The target is a thiol-disulfide isomerase or thioredoxin from Micromonospora.

Target sequence: MQSPSSTGILVTLAVLACTGLLGWWWRRRDGRLRRPAPSTAPAPAAALAGIGVPPGVVTLVQFSAPVCAPCRTTRRVLTQLRSDLPGLHLIEVDVEQHLDVARALDVWRTPTVLVVDATGRVAQRAAGVPSADALRAALTPLLAEAPR

Starting minibinder sequence: SPEIDILRSLIEEAKTVLIEEGDLEDERAKVVLKLIDRVLKELREGKVGTPEYRDDVHHLAIFLHDYGKRNPDRGEPFLELAAHIKENFEVLTQ

Here is the predicted structure of the unmutated complex.
């Protein structure tokens, strides 16, 4: 009974499975919507107002840069959602011109998308290219709650 | 300070990797290199704590992260530096 052969096969399969699952899991995390962590940073309301986020309106904010290929894909997604969803406002912010705002909102990647509810709070955020379906799912209840 | 000396060393290492192994015709690599040179100049000129330096360091971290993610084979030094800047931002920019 050769223990090393059976053990070696099992260990090899476990390593391959774990490596594959971790790689697949990490790739799925890019662009995922997340609730903001509890913040010790300054209140983001002033930063959102400074870039023109209106009160009482559900707003998508995209932080982008001129040299950013995935920002074009994200812009296309957000523009389609604005077209599909009445009452949705869209703001695009050039991170290079608004580093103070990006810092106040804890933006460290482009593209970064913030879902701002009608009360002016960041309800969810995504670093990377978010899926249209995930954004629609996040936006639909917020738009139903918002005054029109 | 020791934190600034560490930052300078990490930036110099990232510059070396970018020049030796990066595609310098890539617009993203050009932006990262330009930001590296600007921050290194600000460090030599004693501009730590200025608003311009603070903005340039944040700007560098954003582009280091984006560059490192898109170059996974050789991106680790850029991702590590970006994370270091983010985690230590206040100490590095006071």
């Amino acid at each position: 009974m050769q223990s090393p052969s059976s053990t070696g096969i099992l260990v090899t399969l476990a390593v391959l499975a774990c490596t594959g699952l971790l790689g697949w899991w990490w790739r799925r995390r890019d662009g995922r919507l997340r609730r903001p962590a509890p913040s010790t940073a300054p209140a983001p309301a002033a930063a959102l107002a400074g870039i023109g986020v209106p009160p009482g309106v559900v707003t998508l904010v995209q932080f982008s840069a001129p040299v950013c290929a995935p920002c074009r894909t994200t812009r296309r997604v957000l523009t389609q959602l604005r077209s599909d969803l009445p009452g949705l406002h869209l703001i695009e912010v050039d991170v290079e011109q608004h580093l103070d705002v990006a810092r106040a909102l804890d933006v460290w990647r482009t593209p970064t998308v913030l879902v701002v509810d009608a009360t002016g709070r960041v309800a969810q955020r995504a670093a990377g290219v978010p899926s249209a379906d995930a954004l629609r799912a996040a936006l639909t209840p917020l738009l139903a709650e918002a005054p029109r | 300070s020791p934190e600034i000396d560490i930052l300078r060393s990490l930036i110099e290492e990232a510059k070396t990797v970018l020049i030796e192994e990066g595609d310098l015709e890539d617009e993203r690599a050009k932006v990262v290199l330009k930001l590296i040179d600007r921050v290194l100049k600000e460090l030599r000129e004693g501009k730590v704590g200025t608003p311009e330096y603070r903005d340039d360091v944040h700007h560098l971290a954003i582009f280091l992260h984006d560059y490192g993610k898109r170059n996974p084979d050789r991106g680790e030094p850029f991702l590590e530096l970006a994370a270091h800047i983010k985690e230590n931002f206040e100490v590095l920019t006071q």

Every structure and binding outcome here is a computed prediction, with no experimental measurement behind it.

Round 1 mutates Ile62 to Val in the binder's third helix, and predicted binding is greatly reduced. Ile62 rests against the target's Trp108 and Arg109, whereas the variant cannot be placed reliably on the target. Valine is only one carbon smaller, which suggests that this spot needs a close fit. The starting design remains the running best.

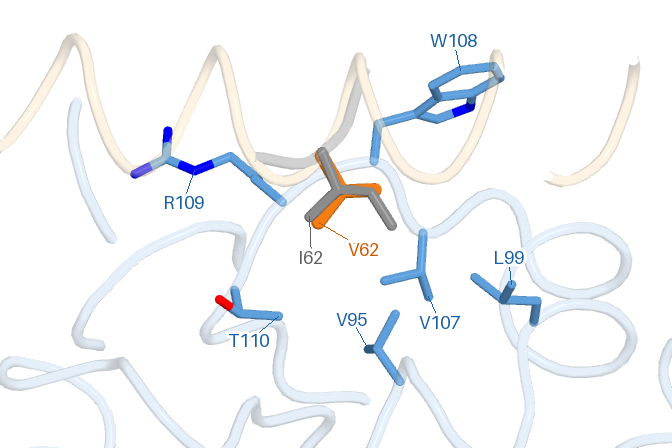
Binder Ile62 to Val, with the old side chain in gray, the new one in orange, and target residues including Trp108 and Arg109 in blue. Throughout, dashed lines are the polar contacts of just the one model drawn; the discussion ignores those that don't recur across predictions.

Round 2 changes Lys69 to Val, farther along the same helix, leaving predicted binding essentially unchanged. The lysine only grazes the target's Arg109 and the valine makes no lasting contact, so there seems little to lose or gain. The mutation is not kept.

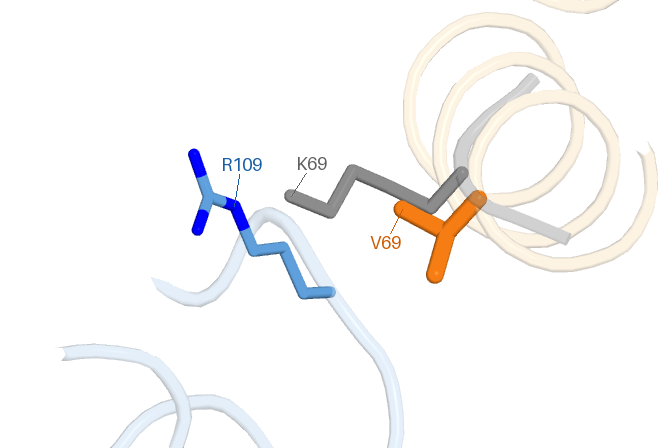
Binder Lys69 to Val, beside target Arg109.

In round 3, binder Ile62 to Met makes the modelled interface deteriorate sharply. Methionine still meets the target's Trp108 and Arg109 and also reaches Val95, while binder Phe63 loses touch with target Glu96. With both a shorter and a longer side chain faring badly, isoleucine's particular shape probably matters more than hydrophobicity alone. Ile62 stays.

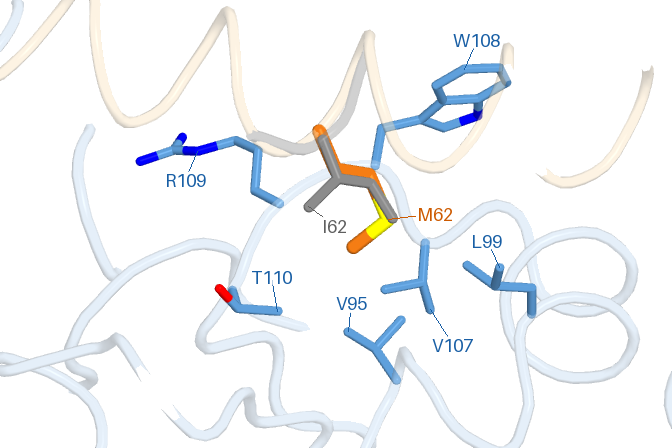
Binder Ile62 to Met, among target residues including Val95, Trp108 and Arg109.

Round 4 mutates Phe89 to Tyr in the binder's fourth helix, and predicted binding is reduced. Either ring lies against the target's Arg103 and Trp108. Elsewhere, binder Arg54 leaves target Arg103, and binder His59 and His65 lose their respective hydrogen bonds to target Glu96 and Arg109. Accommodating the added hydroxyl may shift how the binder sits. Phe89 is retained.

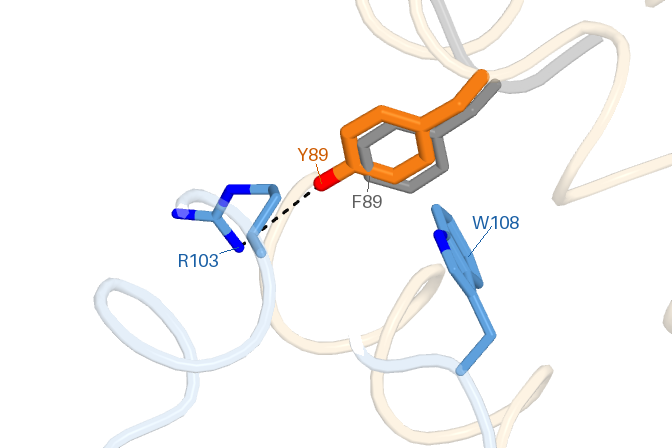
Binder Phe89 to Tyr, with target Arg103 and Trp108.

With His65 to Glu in the binder's third helix, round 5 sees the modelled interface deteriorate. Glutamate looks like a natural partner for the target's Arg109, but it merely touches that residue, without histidine's hydrogen bond or a salt bridge to replace it. That loss may contribute, although hydrogen bonds from binder His59 to target Glu96 and binder Asp66 to target Thr110 also disappear. The running best stands.

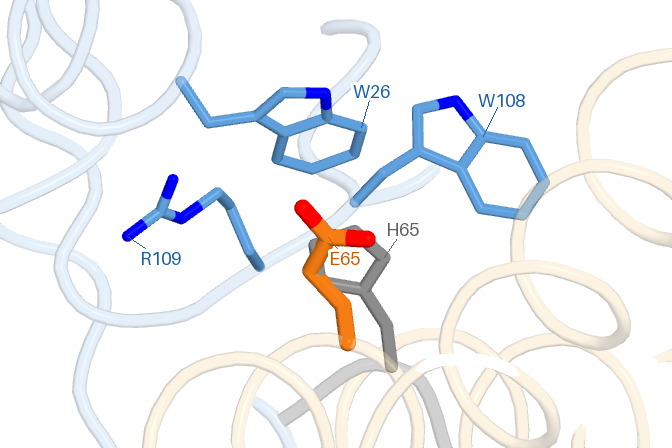
Binder His65 to Glu, with target Trp26, Trp108 and Arg109.

Round 6 combines His58 to Lys and Asp66 to Trp in the third helix with Lys86 to Tyr in the fourth. Predicted binding is greatly reduced. Beforehand, binder His58 nestles among target Ala102, Arg103 and Trp108 and hydrogen-bonds to the Val107 backbone, binder Asp66 bonds to target Thr110, and binder Lys86 leans on target Trp108. The variant has no dependable bound arrangement, so the damage cannot be traced to any one mutation. All are discarded.

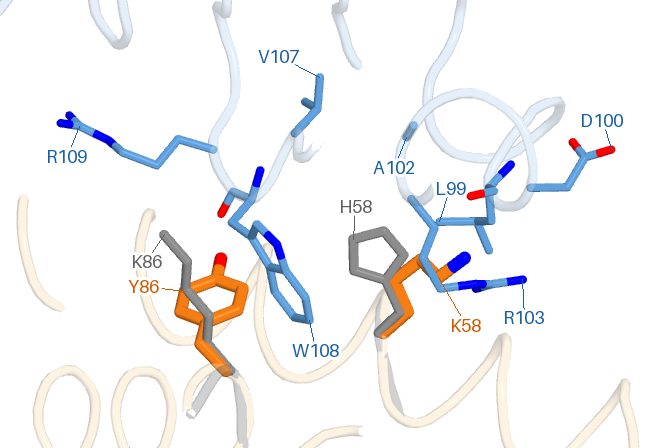
Binder His58 to Lys and Lys86 to Tyr, laid onto the earlier design's pose, near target Arg103, Val107 and Trp108.

Round 7 changes Phe63 to Arg in the third helix, and predicted binding is greatly improved. Phenylalanine sits against the target's Ala65 and Glu96, while arginine hydrogen-bonds to the backbone of the target's loop residues Pro66 and Val67. A long, positive hydrogen-bond donor plausibly suits backbone carbonyls and a nearby acid much better than a nonpolar ring does. This variant becomes the running best.

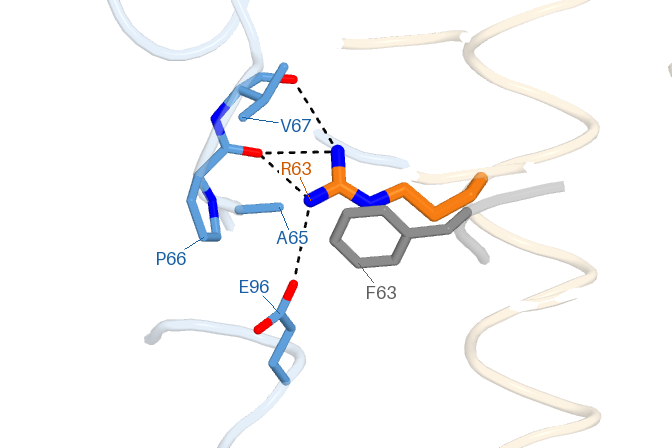
Binder Phe63 to Arg, with target Ala65, Pro66, Val67 and Glu96.

Round 8 mutates His59 to Leu, one helical turn away, and the modelled interface improves. Both side chains contact the target's Glu96 and Leu99, and in the running best the histidine already lacks its earlier hydrogen bond to Glu96. Leucine thus gives up no such bond, but the contacts do not explain the gain. Leu59 is carried forward with Arg63.

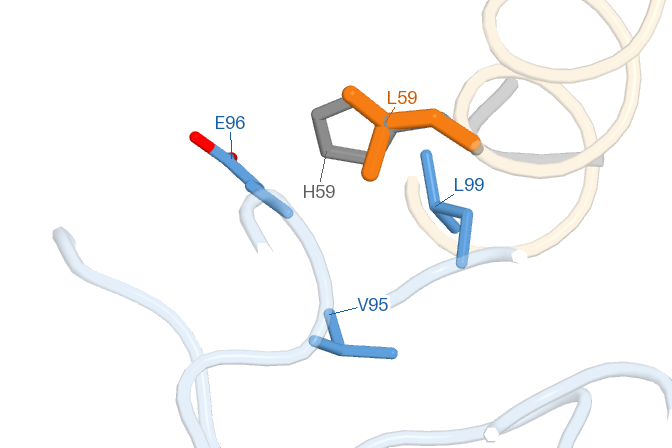
Binder His59 to Leu, facing target Val95, Glu96 and Leu99.

Round 9 brings together Arg28 to Val in the second helix, Arg63 to Phe and Phe89 to Ile. Predicted binding is reduced. Binder Val28 and Glu27 settle against target Val67, but position 63 trades its backbone hydrogen bonds, and a salt bridge it now makes with target Glu96, for simple packing. Binder Ile89 keeps target Trp108 but misses Arg103. Given round 7, losing Arg63 is a likely contributor, though it is not isolated here. None of these mutations is kept.

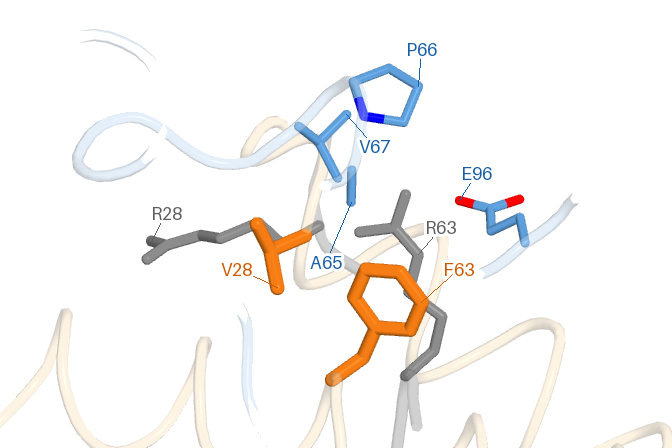
Binder Arg63 to Phe and Arg28 to Val, with target Ala65, Pro66, Val67 and Glu96.

In round 10, the binder takes Arg54 to Gln, His58 to Trp and Lys86 to Met, and the modelled interface deteriorates severely. Gln54, in the third helix, removes a positive charge close to the target's Arg103 but also most of the contact with it. Binder Trp58 keeps the bond to the target's Val107 backbone and spreads to Asp106, while binder Met86 still touches target Trp108. Binder Ile62 loses target Arg109, perhaps because the bulkier ring displaces the helix, though the mutations cannot be separated. The set is dropped.

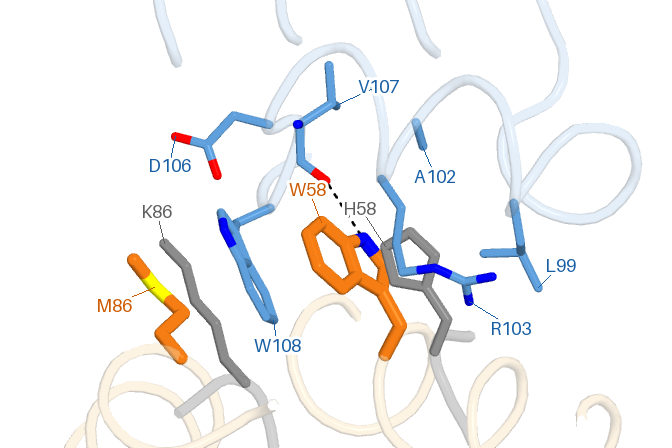
Binder His58 to Trp and Lys86 to Met, near target Arg103, Asp106, Val107 and Trp108.

Round 11 shortens binder Asp66 to Ser, and predicted binding is about the same. Aspartate hydrogen-bonds to the backbone and side chain of the target's Thr110, which serine hardly reaches. Those bonds apparently add little overall, as can happen when water satisfies the same groups. Asp66 remains.

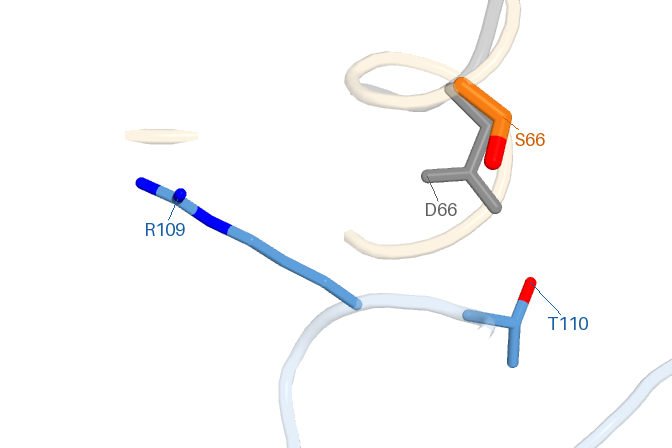
Binder Asp66 to Ser, with target Arg109 and Thr110.

Round 12 reverses a charge with binder Lys69 to Glu, and predicted binding is effectively unchanged. Glutamate forms a salt bridge with the target's Arg109, where lysine has no persistent contact. The cost of stripping water from both charges may offset their attraction. The running best keeps Lys69.

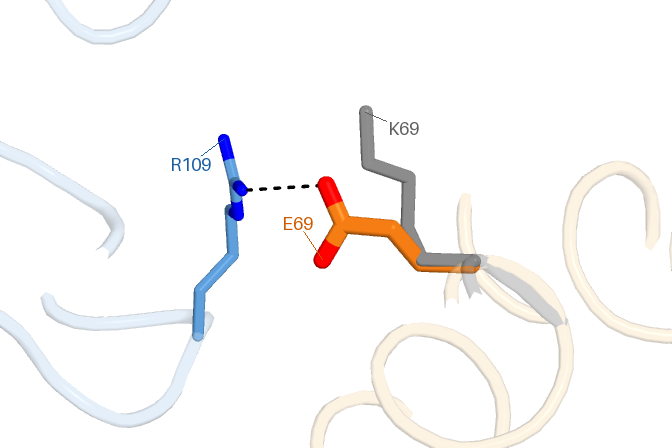
Binder Lys69 to Glu beside target Arg109, with the old binder laid onto the new pose.

Round 13 makes Asp55 to Leu in the third helix, with Ile85 to Val and Phe89 to Val in the fourth. Predicted binding is sharply reduced. Binder Leu55 still touches target Leu99 but cannot reproduce aspartate's salt bridge to target Arg103. Binder Val89 also loses that arginine while retaining target Trp108, which position 85 only brushes before and after. Poorer support for target Arg103 is a plausible cause, despite a new hydrogen bond to it from binder Thr93. Nothing is carried forward.

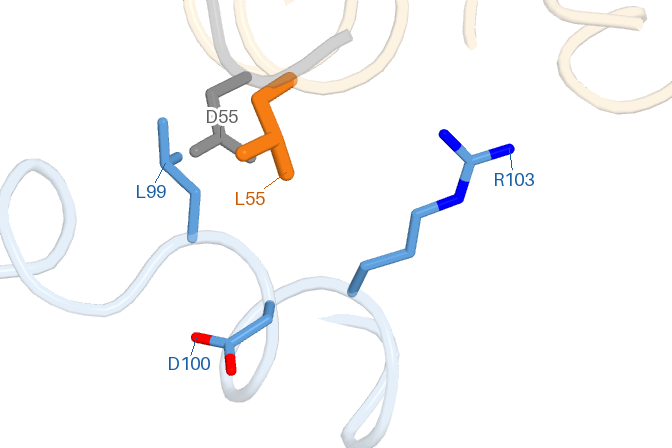
Binder Asp55 to Leu, with target Leu99, Asp100 and Arg103.

Round 14 joins Arg28 to Leu in the second helix with Lys69 to Glu and Arg70 to Ala in the third, and the modelled interface improves. Binder Glu69 again pairs with target Arg109, position 28 still only skims target Val67, and position 70 has no stable contact in either form. Binder Glu27 gains contact with target Val67, as does binder Arg63 with target Ala65. Since Glu69 alone makes little difference, the other mutations probably contribute, perhaps by removing positive charge near an arginine-bearing site. This is the new running best.

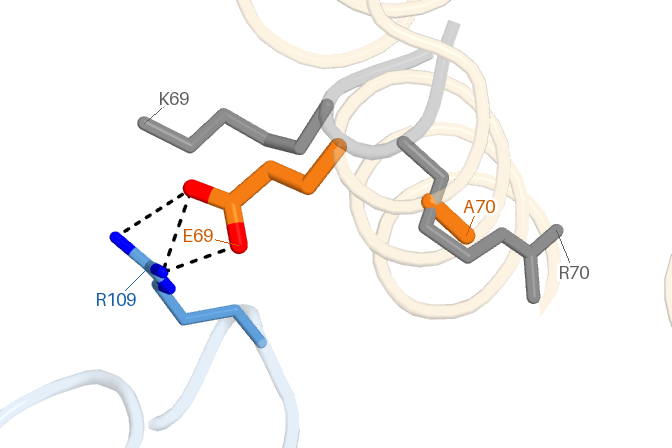
Binder Lys69 to Glu and Arg70 to Ala, with target Arg109.

Round 15 applies binder His65 to Glu in this new background, where predicted binding is roughly unchanged. Both residues lie against the target's Arg109, and binder Glu69 slips from a salt bridge to ordinary contact with it. Unlike in round 5, the histidine has no hydrogen bond to lose, which may explain the different outcome. His65 stays.

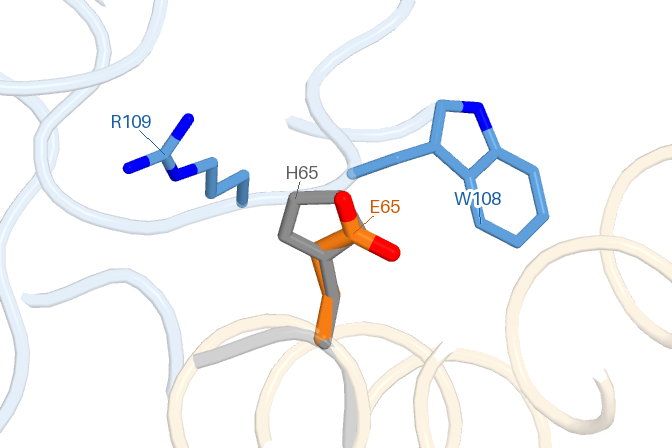
Binder His65 to Glu near target Trp108 and Arg109, with the old binder laid onto the new pose.

Round 16 mutates binder Asp66 to His, Glu69 to Asp and Lys86 to Ile, and predicted binding is reduced. His66 abandons the target's Thr110 for its Cys68, while binder Asp69 keeps the bridge to target Arg109 and binder Ile86 stays on target Trp108. Some packing is gained elsewhere, but binder Arg63 loses target Ala65. Because serine is tolerated at position 66, the missing hydrogen bonds alone are an unlikely explanation, and the cause is unclear. The running best is retained.

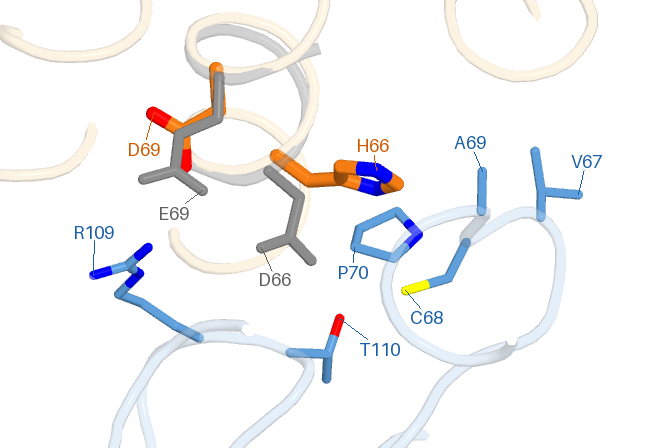
Binder Asp66 to His and Glu69 to Asp, near target Cys68, Arg109 and Thr110.

In round 17, binder Leu59 to Tyr leaves predicted binding about where it was. The ring adds target Val95 to the existing contacts with Glu96 and Leu99, but binder Arg63 loses its salt bridge to target Glu96. The gains and losses may cancel, and Leu59 is kept.

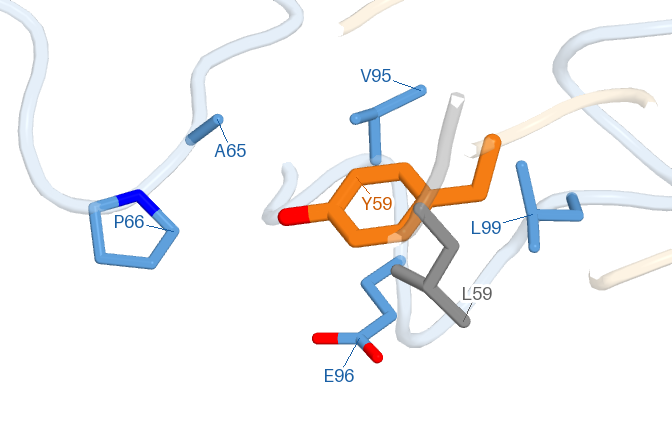
Binder Leu59 to Tyr, with target residues including Val95, Glu96 and Leu99.

Round 18 changes binder Leu59 to Asn, and predicted binding is essentially unchanged. Asparagine touches the target's Glu96 and Leu99 just as leucine does. That a small polar residue serves about as well argues against hydrophobicity as the reason for leucine's advantage over histidine. The mutation is not adopted.

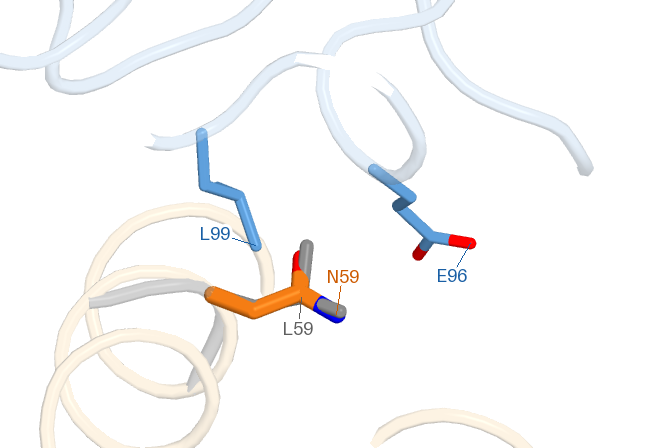
Binder Leu59 to Asn near target Glu96 and Leu99, with the old binder laid onto the new pose.

The best design overall is the one from round 14, whose predicted binding is greatly improved over the start and whose interface is modelled with confidence. It carries Arg28 to Leu, His59 to Leu, Phe63 to Arg, Lys69 to Glu and Arg70 to Ala.

Final sequence: SPEIDILRSLIEEAKTVLIEEGDLEDELAKVVLKLIDRVLKELREGKVGTPEYRDDVHLLAIRLHDYGEANPDRGEPFLELAAHIKENFEVLTQ

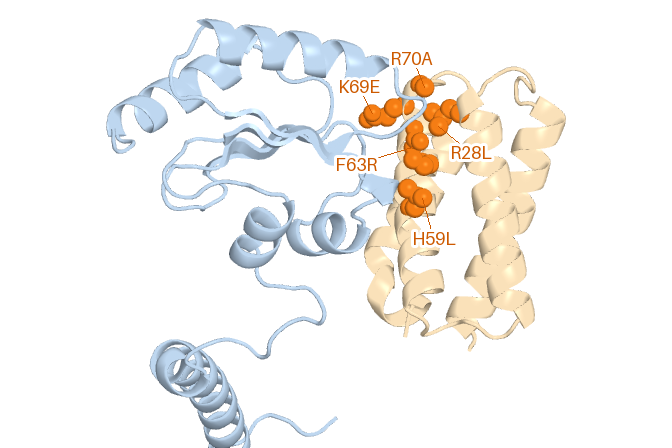
The whole final complex, with the target in pale blue, the binder in pale orange and the side chains that differ from the start as orange spheres.

Against this target, the predictions favor a binder whose third helix carries the interface, supported by the fourth at target Trp108 and the second at target Val67. The clearest preferences are arginine at binder position 63, able to reach the target's Pro66 and Val67 backbone and Glu96, and isoleucine at 62, fitted against target Trp108 and Arg109. Phenylalanine is preferred to tyrosine at 89. Binder Asp55, His58 and Lys86 also look worth preserving around target Arg103 and Trp108, although that evidence comes only from combined mutations.

The predictions allow more freedom at binder position 59, where leucine, tyrosine and asparagine perform alike, and at 66, where serine can replace aspartate. They favor Leu28, Glu69 and Ala70 as a group over the original positive residues. They disfavor valine or methionine at 62, phenylalanine at 63, histidine at 59, and glutamate at 65 where it displaces a hydrogen-bonding histidine. An added contact or salt bridge is not by itself enough to improve predicted binding.